Mutations in a minibinder against a Desulfovibrionaceae response regulator receiver protein

The starting design was an 89-residue helical minibinder that sat against a largely nonpolar helix of its target, a response regulator receiver protein from Desulfovibrionaceae. All structures and outcomes described here were computed, and none was measured experimentally.

Target sequence: MTSARVMIVEDEAITAMATGAMLKRLGHVVAASVSTGEAALEAFFRHAPDLVLMDIRLDGDMDGIETACRMRRESNVPVVFVTAYVDERTRRLAAEAGPLAFVAKPLDEYDLDALLGQLPEIQAR

Starting design: ERRRREERLERIAEQLEFLFRDEEAMELIVDILQNVLGPRYGEQAERVRAVMGDPERLAEEIKRAFEQHPEVQDRFGRELRRYLRARQQ

This is the structural model for those sequences.
Amino acid sequence: MTSARVMIVEDEAITAMATGAMLKRLGHVVAASVSTGEAALEAFFRHAPDLVLMDIRLDGDMDGIETACRMRRESNVPVVFVTAYVDERTRRLAAEAGPLAFVAKPLDEYDLDALLGQLPEIQAR
Amino acid sequence: ERRRREERLERIAEQLEFLFRDEEAMELIVDILQNVLGPRYGEQAERVRAVMGDPERLAEEIKRAFEQHPEVQDRFGRELRRYLRARQQ
């Protein structure tokens, strides 16, 4: 199994820790764990992750949709939106960022494993 | 709004139960929480200690503490995130 380097963008600290623990149990690496869109952009360019798990709603001025759009201007990194609930308008705006998937909170280990299985380009080097 | 907060707290409790399957994770969370509770919230600190052997009850006590004291939740979150950042270098 090829280990992926995954970035977590989540403003709730316990949820971020749980997601990181699930990744480690699945044999993957937490490349970065940040709580704001601004921190996410800085960490993204520093760490070059294989996958971004992005909460749509983040503390601060930049939400997850805007953050993903900015990342995607510079990279084809796969982004998965993780969200509790969004109306249809928000879902359509998020779709314009071209995400790999939408996943409902709470993210569980089964969902995470399935998402990582959709990354066939992450093969052993 | 109140329903959304209740839903967030329930999701937090579920995540805590998952994390408490790992003794090191449980010890870290409880250590941070005890420091944040301190003497000011001594009764809650005692209730948390009393249920450390029961992950489900521990998660529920922590949820109640956050429900009753949002400032405890906020400070706990900042402290935990500090540890998470240090571990991701």

Binder Ile12, Leu16, Phe66, Phe76 and Leu80 surrounded target Ile14, while binder Leu19, Ile29, Leu80 and Leu84 met target Met17. Along the binder's first helix, Gln15 and Phe18 lay against target Ala18, and Arg11 reached target Lys105 and Pro106. From the fifth helix, Arg81 hydrogen-bonded to the backbone of target Glu10 and Asp11. This design was the first template, meaning the best design so far, from which each new one was made and against which it was judged.

(1) L28A+L84M ranked lower than the template. In the binder's fifth helix, Met84 kept leucine's contact with target Met17 and added Ala16, while position 28 only grazed Met17 before and after. Binder Tyr83 also reached target Met17, but binder Arg87 came near target Lys24. Repulsion between these positive charges, or the smaller side chain at 28, may have outweighed the added packing.

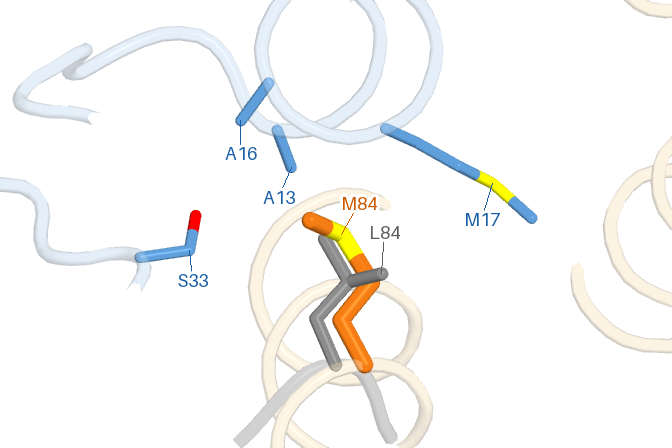
L84M is shown with the old side chain in gray, the new one in orange, and target Ala13, Ala16, Met17 and Ser33 in blue. Each close-up shows one of several predicted models, with close polar atoms joined by dashes; the description keeps to bonds found in a majority of the models.

(2) I12V+I62V left predicted binding essentially unchanged and was not carried forward. Although one carbon smaller, Val12 retained the contacts with target Glu12 and Ile14. Position 62, in the binder's fourth helix, made no consistent target contact in either form.

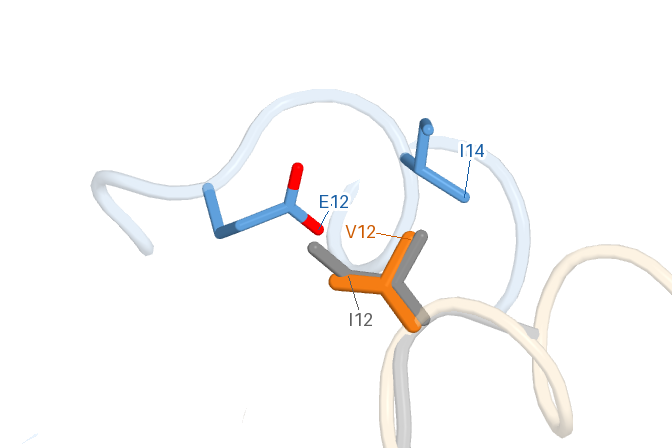
I12V is shown beside target Glu12 and Ile14.

(3) With F18W+A25L+F76D+R81L, predicted binding was much weaker. The binder could not be placed reliably, so its new contacts were unknown. Plausible costs were a carboxylate where Phe76 had covered nonpolar target Ile14, and removal of the hydrogen-bonding side chain of binder Arg81.

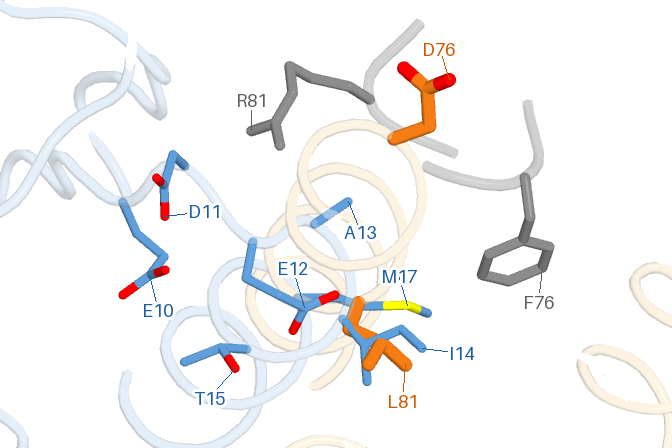
R81L and F76D are overlaid on the template pose near target Glu10, Asp11, Ala13 and Ile14.

(4) R11K+R81L sharply decreased predicted affinity. Leu81 still touched target Ala13 but lost the Ser35 contact and the hydrogen bonds to the Glu10 and Asp11 backbone, which a hydrocarbon side chain cannot form. Lys11 kept the positive charge yet no longer rested on target Lys105 and Pro106. Either loss could have been responsible.

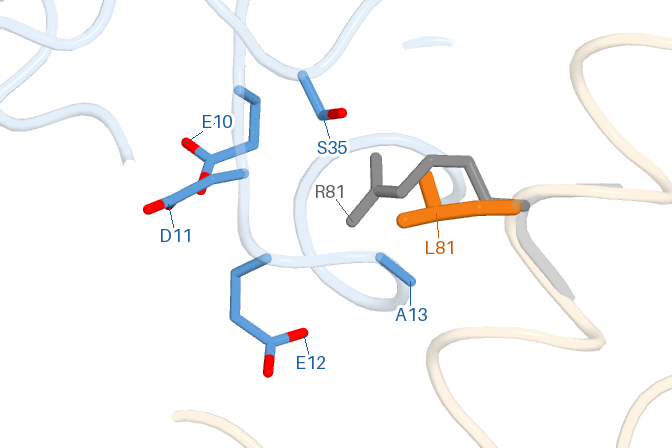
R81L is shown with target Glu10, Asp11, Ala13 and Ser35.

(5) F18V+L84I ranked far lower, and no dependable complex emerged. Valine probably lacked the reach of Phe18 across target Ala18 and Met22. Isoleucine, which branches closer to the backbone than leucine, may also have fitted poorly against target Met17.

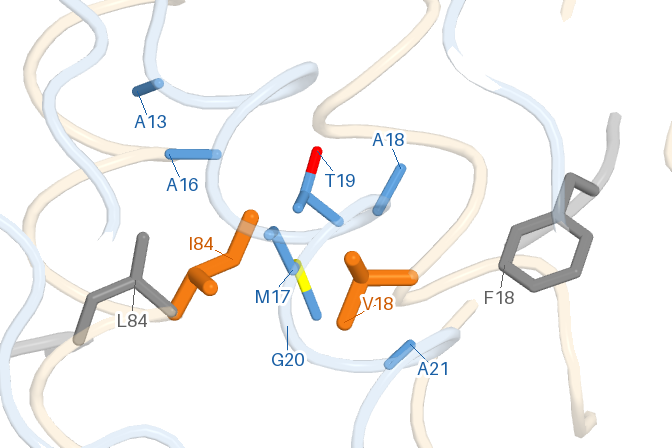
F18V and L84I are overlaid on the template pose near target Ala16, Met17, Ala18 and Ala21.

(6) For R11N+L19A+I29A+R85Y, the modelled interaction became much weaker. Both new alanines lost target Met17, although Ala19 still met target Ala18. Asn11 lost the target's Lys105 and Pro106, binder Phe18 left target Ala18, and position 85 stayed outside the interface. New salt bridges from binder Asp22 and Glu24 to target Lys24 apparently could not replace the missing packing.

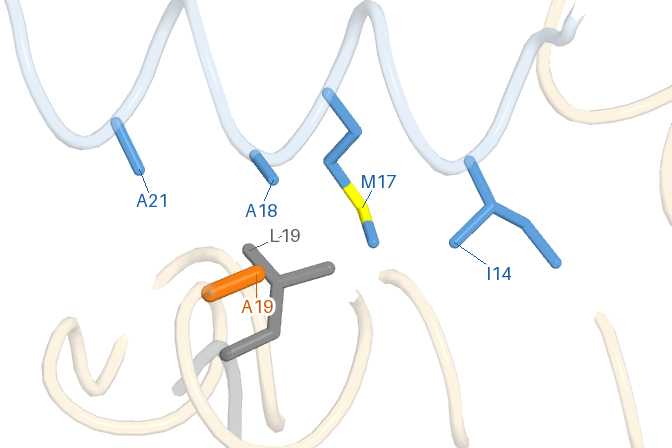
L19A is shown with target Ile14, Met17, Ala18 and Ala21.

(7) Q15K+L19M+L28K+F66I greatly reduced predicted binding and left the binder's position uncertain. In the template, Gln15 had contacted target Ala18, Leu19 target Met17 and Ala18, and Phe66 target Ile14. Adding two charges near this nonpolar patch while reshaping the side chains covering it may have spoiled the fit.

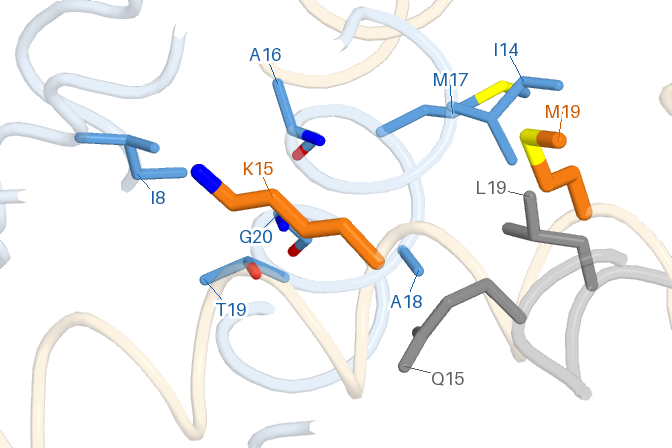
Q15K and L19M are overlaid on the template pose near target Ile14, Met17 and Ala18.

(8) L28Q+L80I ranked far below the template, with no reliable placement. Binder Leu80 had fitted among target Ala13, Ile14 and Met17, whereas Leu28 was peripheral. Because isoleucine is similarly sized and nonpolar, shape may matter at position 80, although the polar Gln28 could also have contributed.

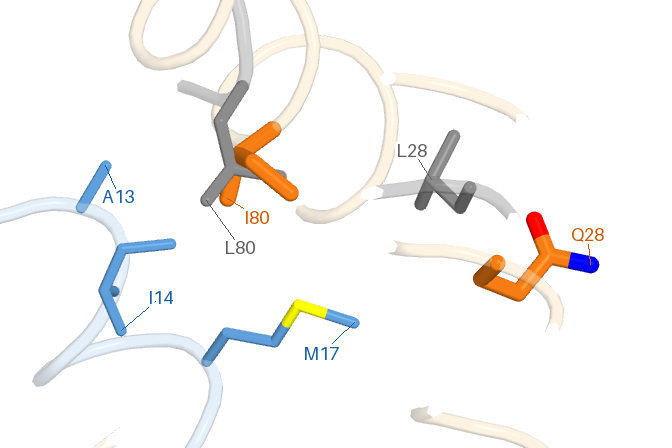
L80I and L28Q are shown with target Ala13, Ile14 and Met17.

(9) After E14D+L16K+F18Q+L19Y, predicted affinity decreased steeply. The new contacts could not be assigned. Binder Leu16, Phe18 and Leu19 had formed a nonpolar surface over target Ile14, Met17, Ala18 and Met22, where charged or polar replacements would probably shed water without finding partners.

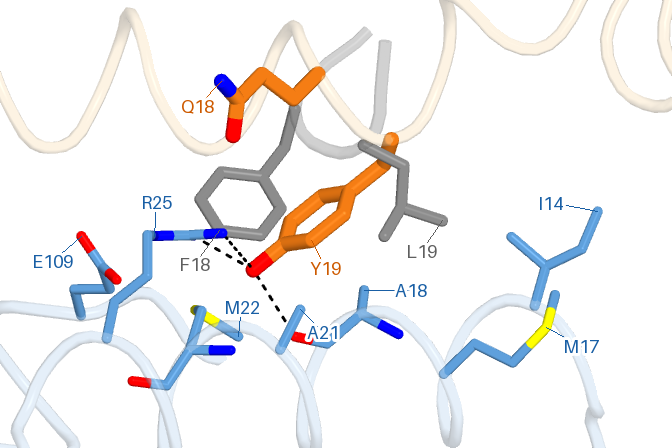
L19Y and F18Q are shown with target Met17, Ala18, Ala21 and Met22.

(10) L19F+L80D made predicted binding far weaker, and the binding geometry was unresolved. Aspartate at binder position 80 would bury a charge against target Ala13, Ile14 and Met17, a likely penalty. The bulkier Phe19 may also have crowded target Met17 and Ala18.

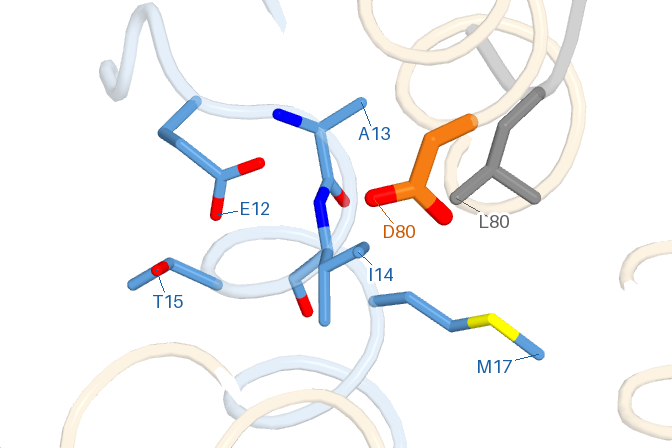
L80D is overlaid on the template pose near target Ala13, Ile14 and Met17.

(11) F18Y+Q88L improved predicted binding and became the template. Where Phe18 had touched target Ala18 and Met22, Tyr18 lay against Ala21, Met22 and Glu109 and hydrogen-bonded to target Arg25. A ring tipped with a hydroxyl plausibly suited this border between nonpolar and charged surface. Binder position 88 made only glancing contacts before and after, so Tyr18 was the likelier contributor, though neither mutation was tested alone.

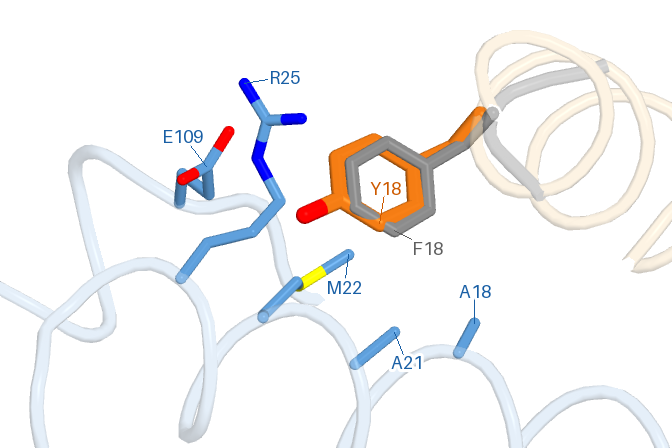
F18Y is shown with target Ala18, Ala21, Met22, Arg25 and Glu109.

(12) L19Q+L80P ranked far lower than the new template and gave no trustworthy complex. Both binder leucines had covered target Met17. Glutamine brought a polar amide to that surface, and proline, lacking a backbone hydrogen-bond donor, probably disturbed the fifth helix.

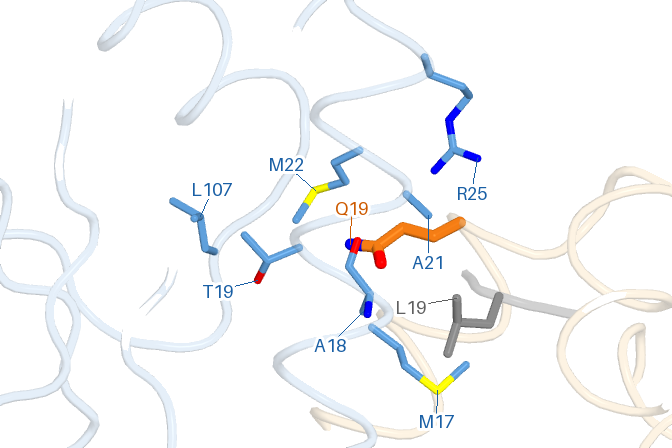
L19Q is shown with target Met17, Ala18, Ala21 and Met22.

(13) With Q15F+L19I+F76V+L80M, the modelled interaction weakened greatly, and the binder's orientation was uncertain. All four replacements were nonpolar, suggesting that hydrophobicity alone was insufficient. Val76 may have uncovered target Ile14, while the others may have fitted poorly around target Met17 and Ala18.

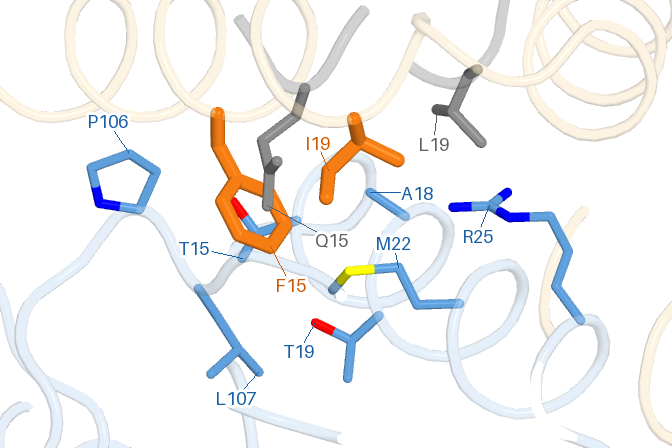
Q15F and L19I are shown with target Thr15, Ala18, Met22 and Pro106.

(14) R11M+E14Q+Q15H+Y18Q reduced predicted binding. Met11 preserved the contacts with target Lys105 and Pro106, Gln14 settled on Pro106, and His15 hydrogen-bonded to target Thr15 while touching Ala18 and Pro106. Binder Leu88 also gained target Val30. Gln18, however, only brushed the target, and losing the tyrosine's packing and hydrogen bond probably outweighed these additions.

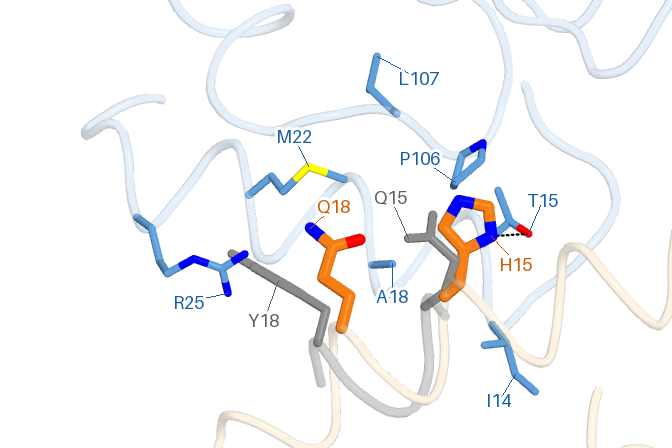
Q15H and Y18Q are shown with target Thr15, Ala18, Met22, Arg25 and Pro106.

(15) R4E+E14V+A25Y+L84M increased predicted affinity and was adopted as the template. Glu4 removed a positive charge near target Arg57, and Val14 rested on target Pro106, which glutamate had only grazed. In the second helix, Tyr25 covered target Met17 and Ala21, largely beyond alanine's reach, while Met84 added target Ala16. Binder Leu28 and Tyr83 gained contact with target Met17 as binder Ile29 lost it. Broader packing and less repulsion probably helped, but no single mutation could be credited, and L84M had also appeared in the lower-ranked design 1.

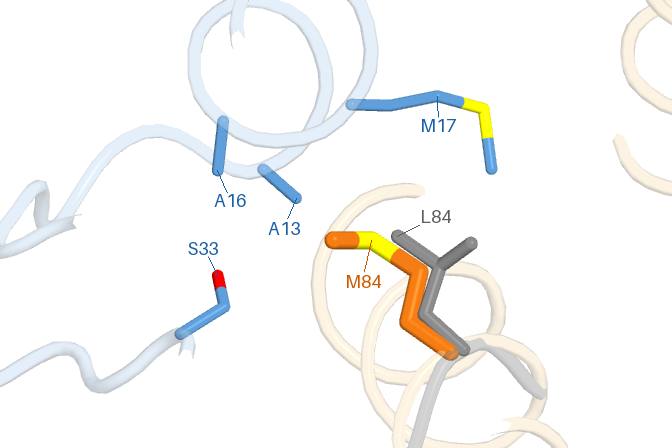
L84M is shown with target Ala13, Ala16, Met17 and Ser33.

(16) D31G+R82E ranked about level with the template and was not retained. Neither binder position contacted the target consistently before or after mutation. Binder Met84 picked up target Ala13 without evident benefit.

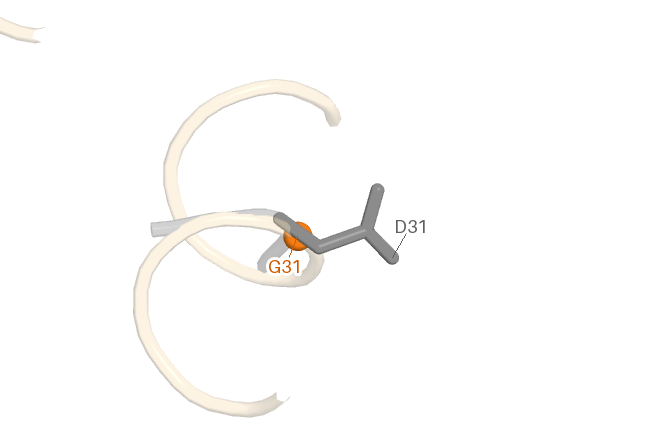
D31G is shown, with no target residue close enough to be drawn.

The best design overall was design 15, which carried R4E+E14V+F18Y+A25Y+L84M+Q88L. It ranked far higher than the starting design, and its interface was predicted with confidence.

Final design: ERREREERLERIAVQLEYLFRDEEYMELIVDILQNVLGPRYGEQAERVRAVMGDPERLAEEIKRAFEQHPEVQDRFGRELRRYMRARLQ

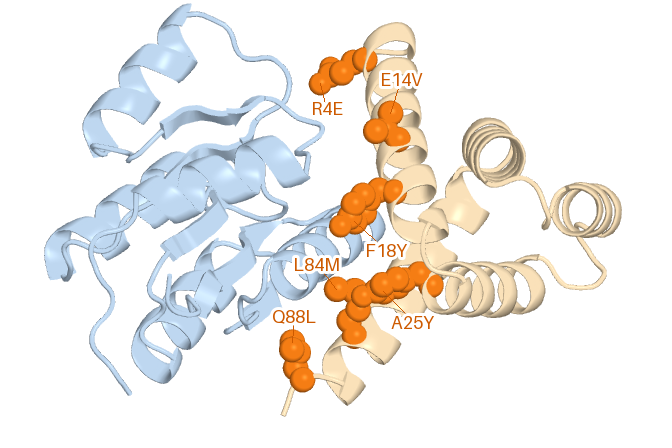
The final complex is shown with the target in pale blue, the binder in pale orange, and side chains that differ from the start as orange spheres.

The predictions favored closely fitted nonpolar side chains around target Ile14, Met17 and Ala18, supplied by binder Leu16, Leu19, Phe66, Phe76 and Leu80, with isoleucine or valine at 12. They also favored keeping binder Arg81, which in the final design hydrogen-bonded to target Ser33 and the Glu10 backbone. At the edge of the patch, the preferred designs had tyrosine at binder position 18, whose hydrogen bond went to target Arg25 in design 11 and Glu109 in the final complex. Binder Val14, Tyr25 and Met84 extended the packing and were favored as a group with Glu4.

The changes to avoid were shrinking the central side chains, making them polar or charged, and removing the ring at position 18. Every design that replaced binder Leu19, Leu80 or Arg81 ranked far lower, even with a conservative substitute for leucine, although each also carried other mutations. For this target, the predictions favored preserving that core and adding contacts around its rim.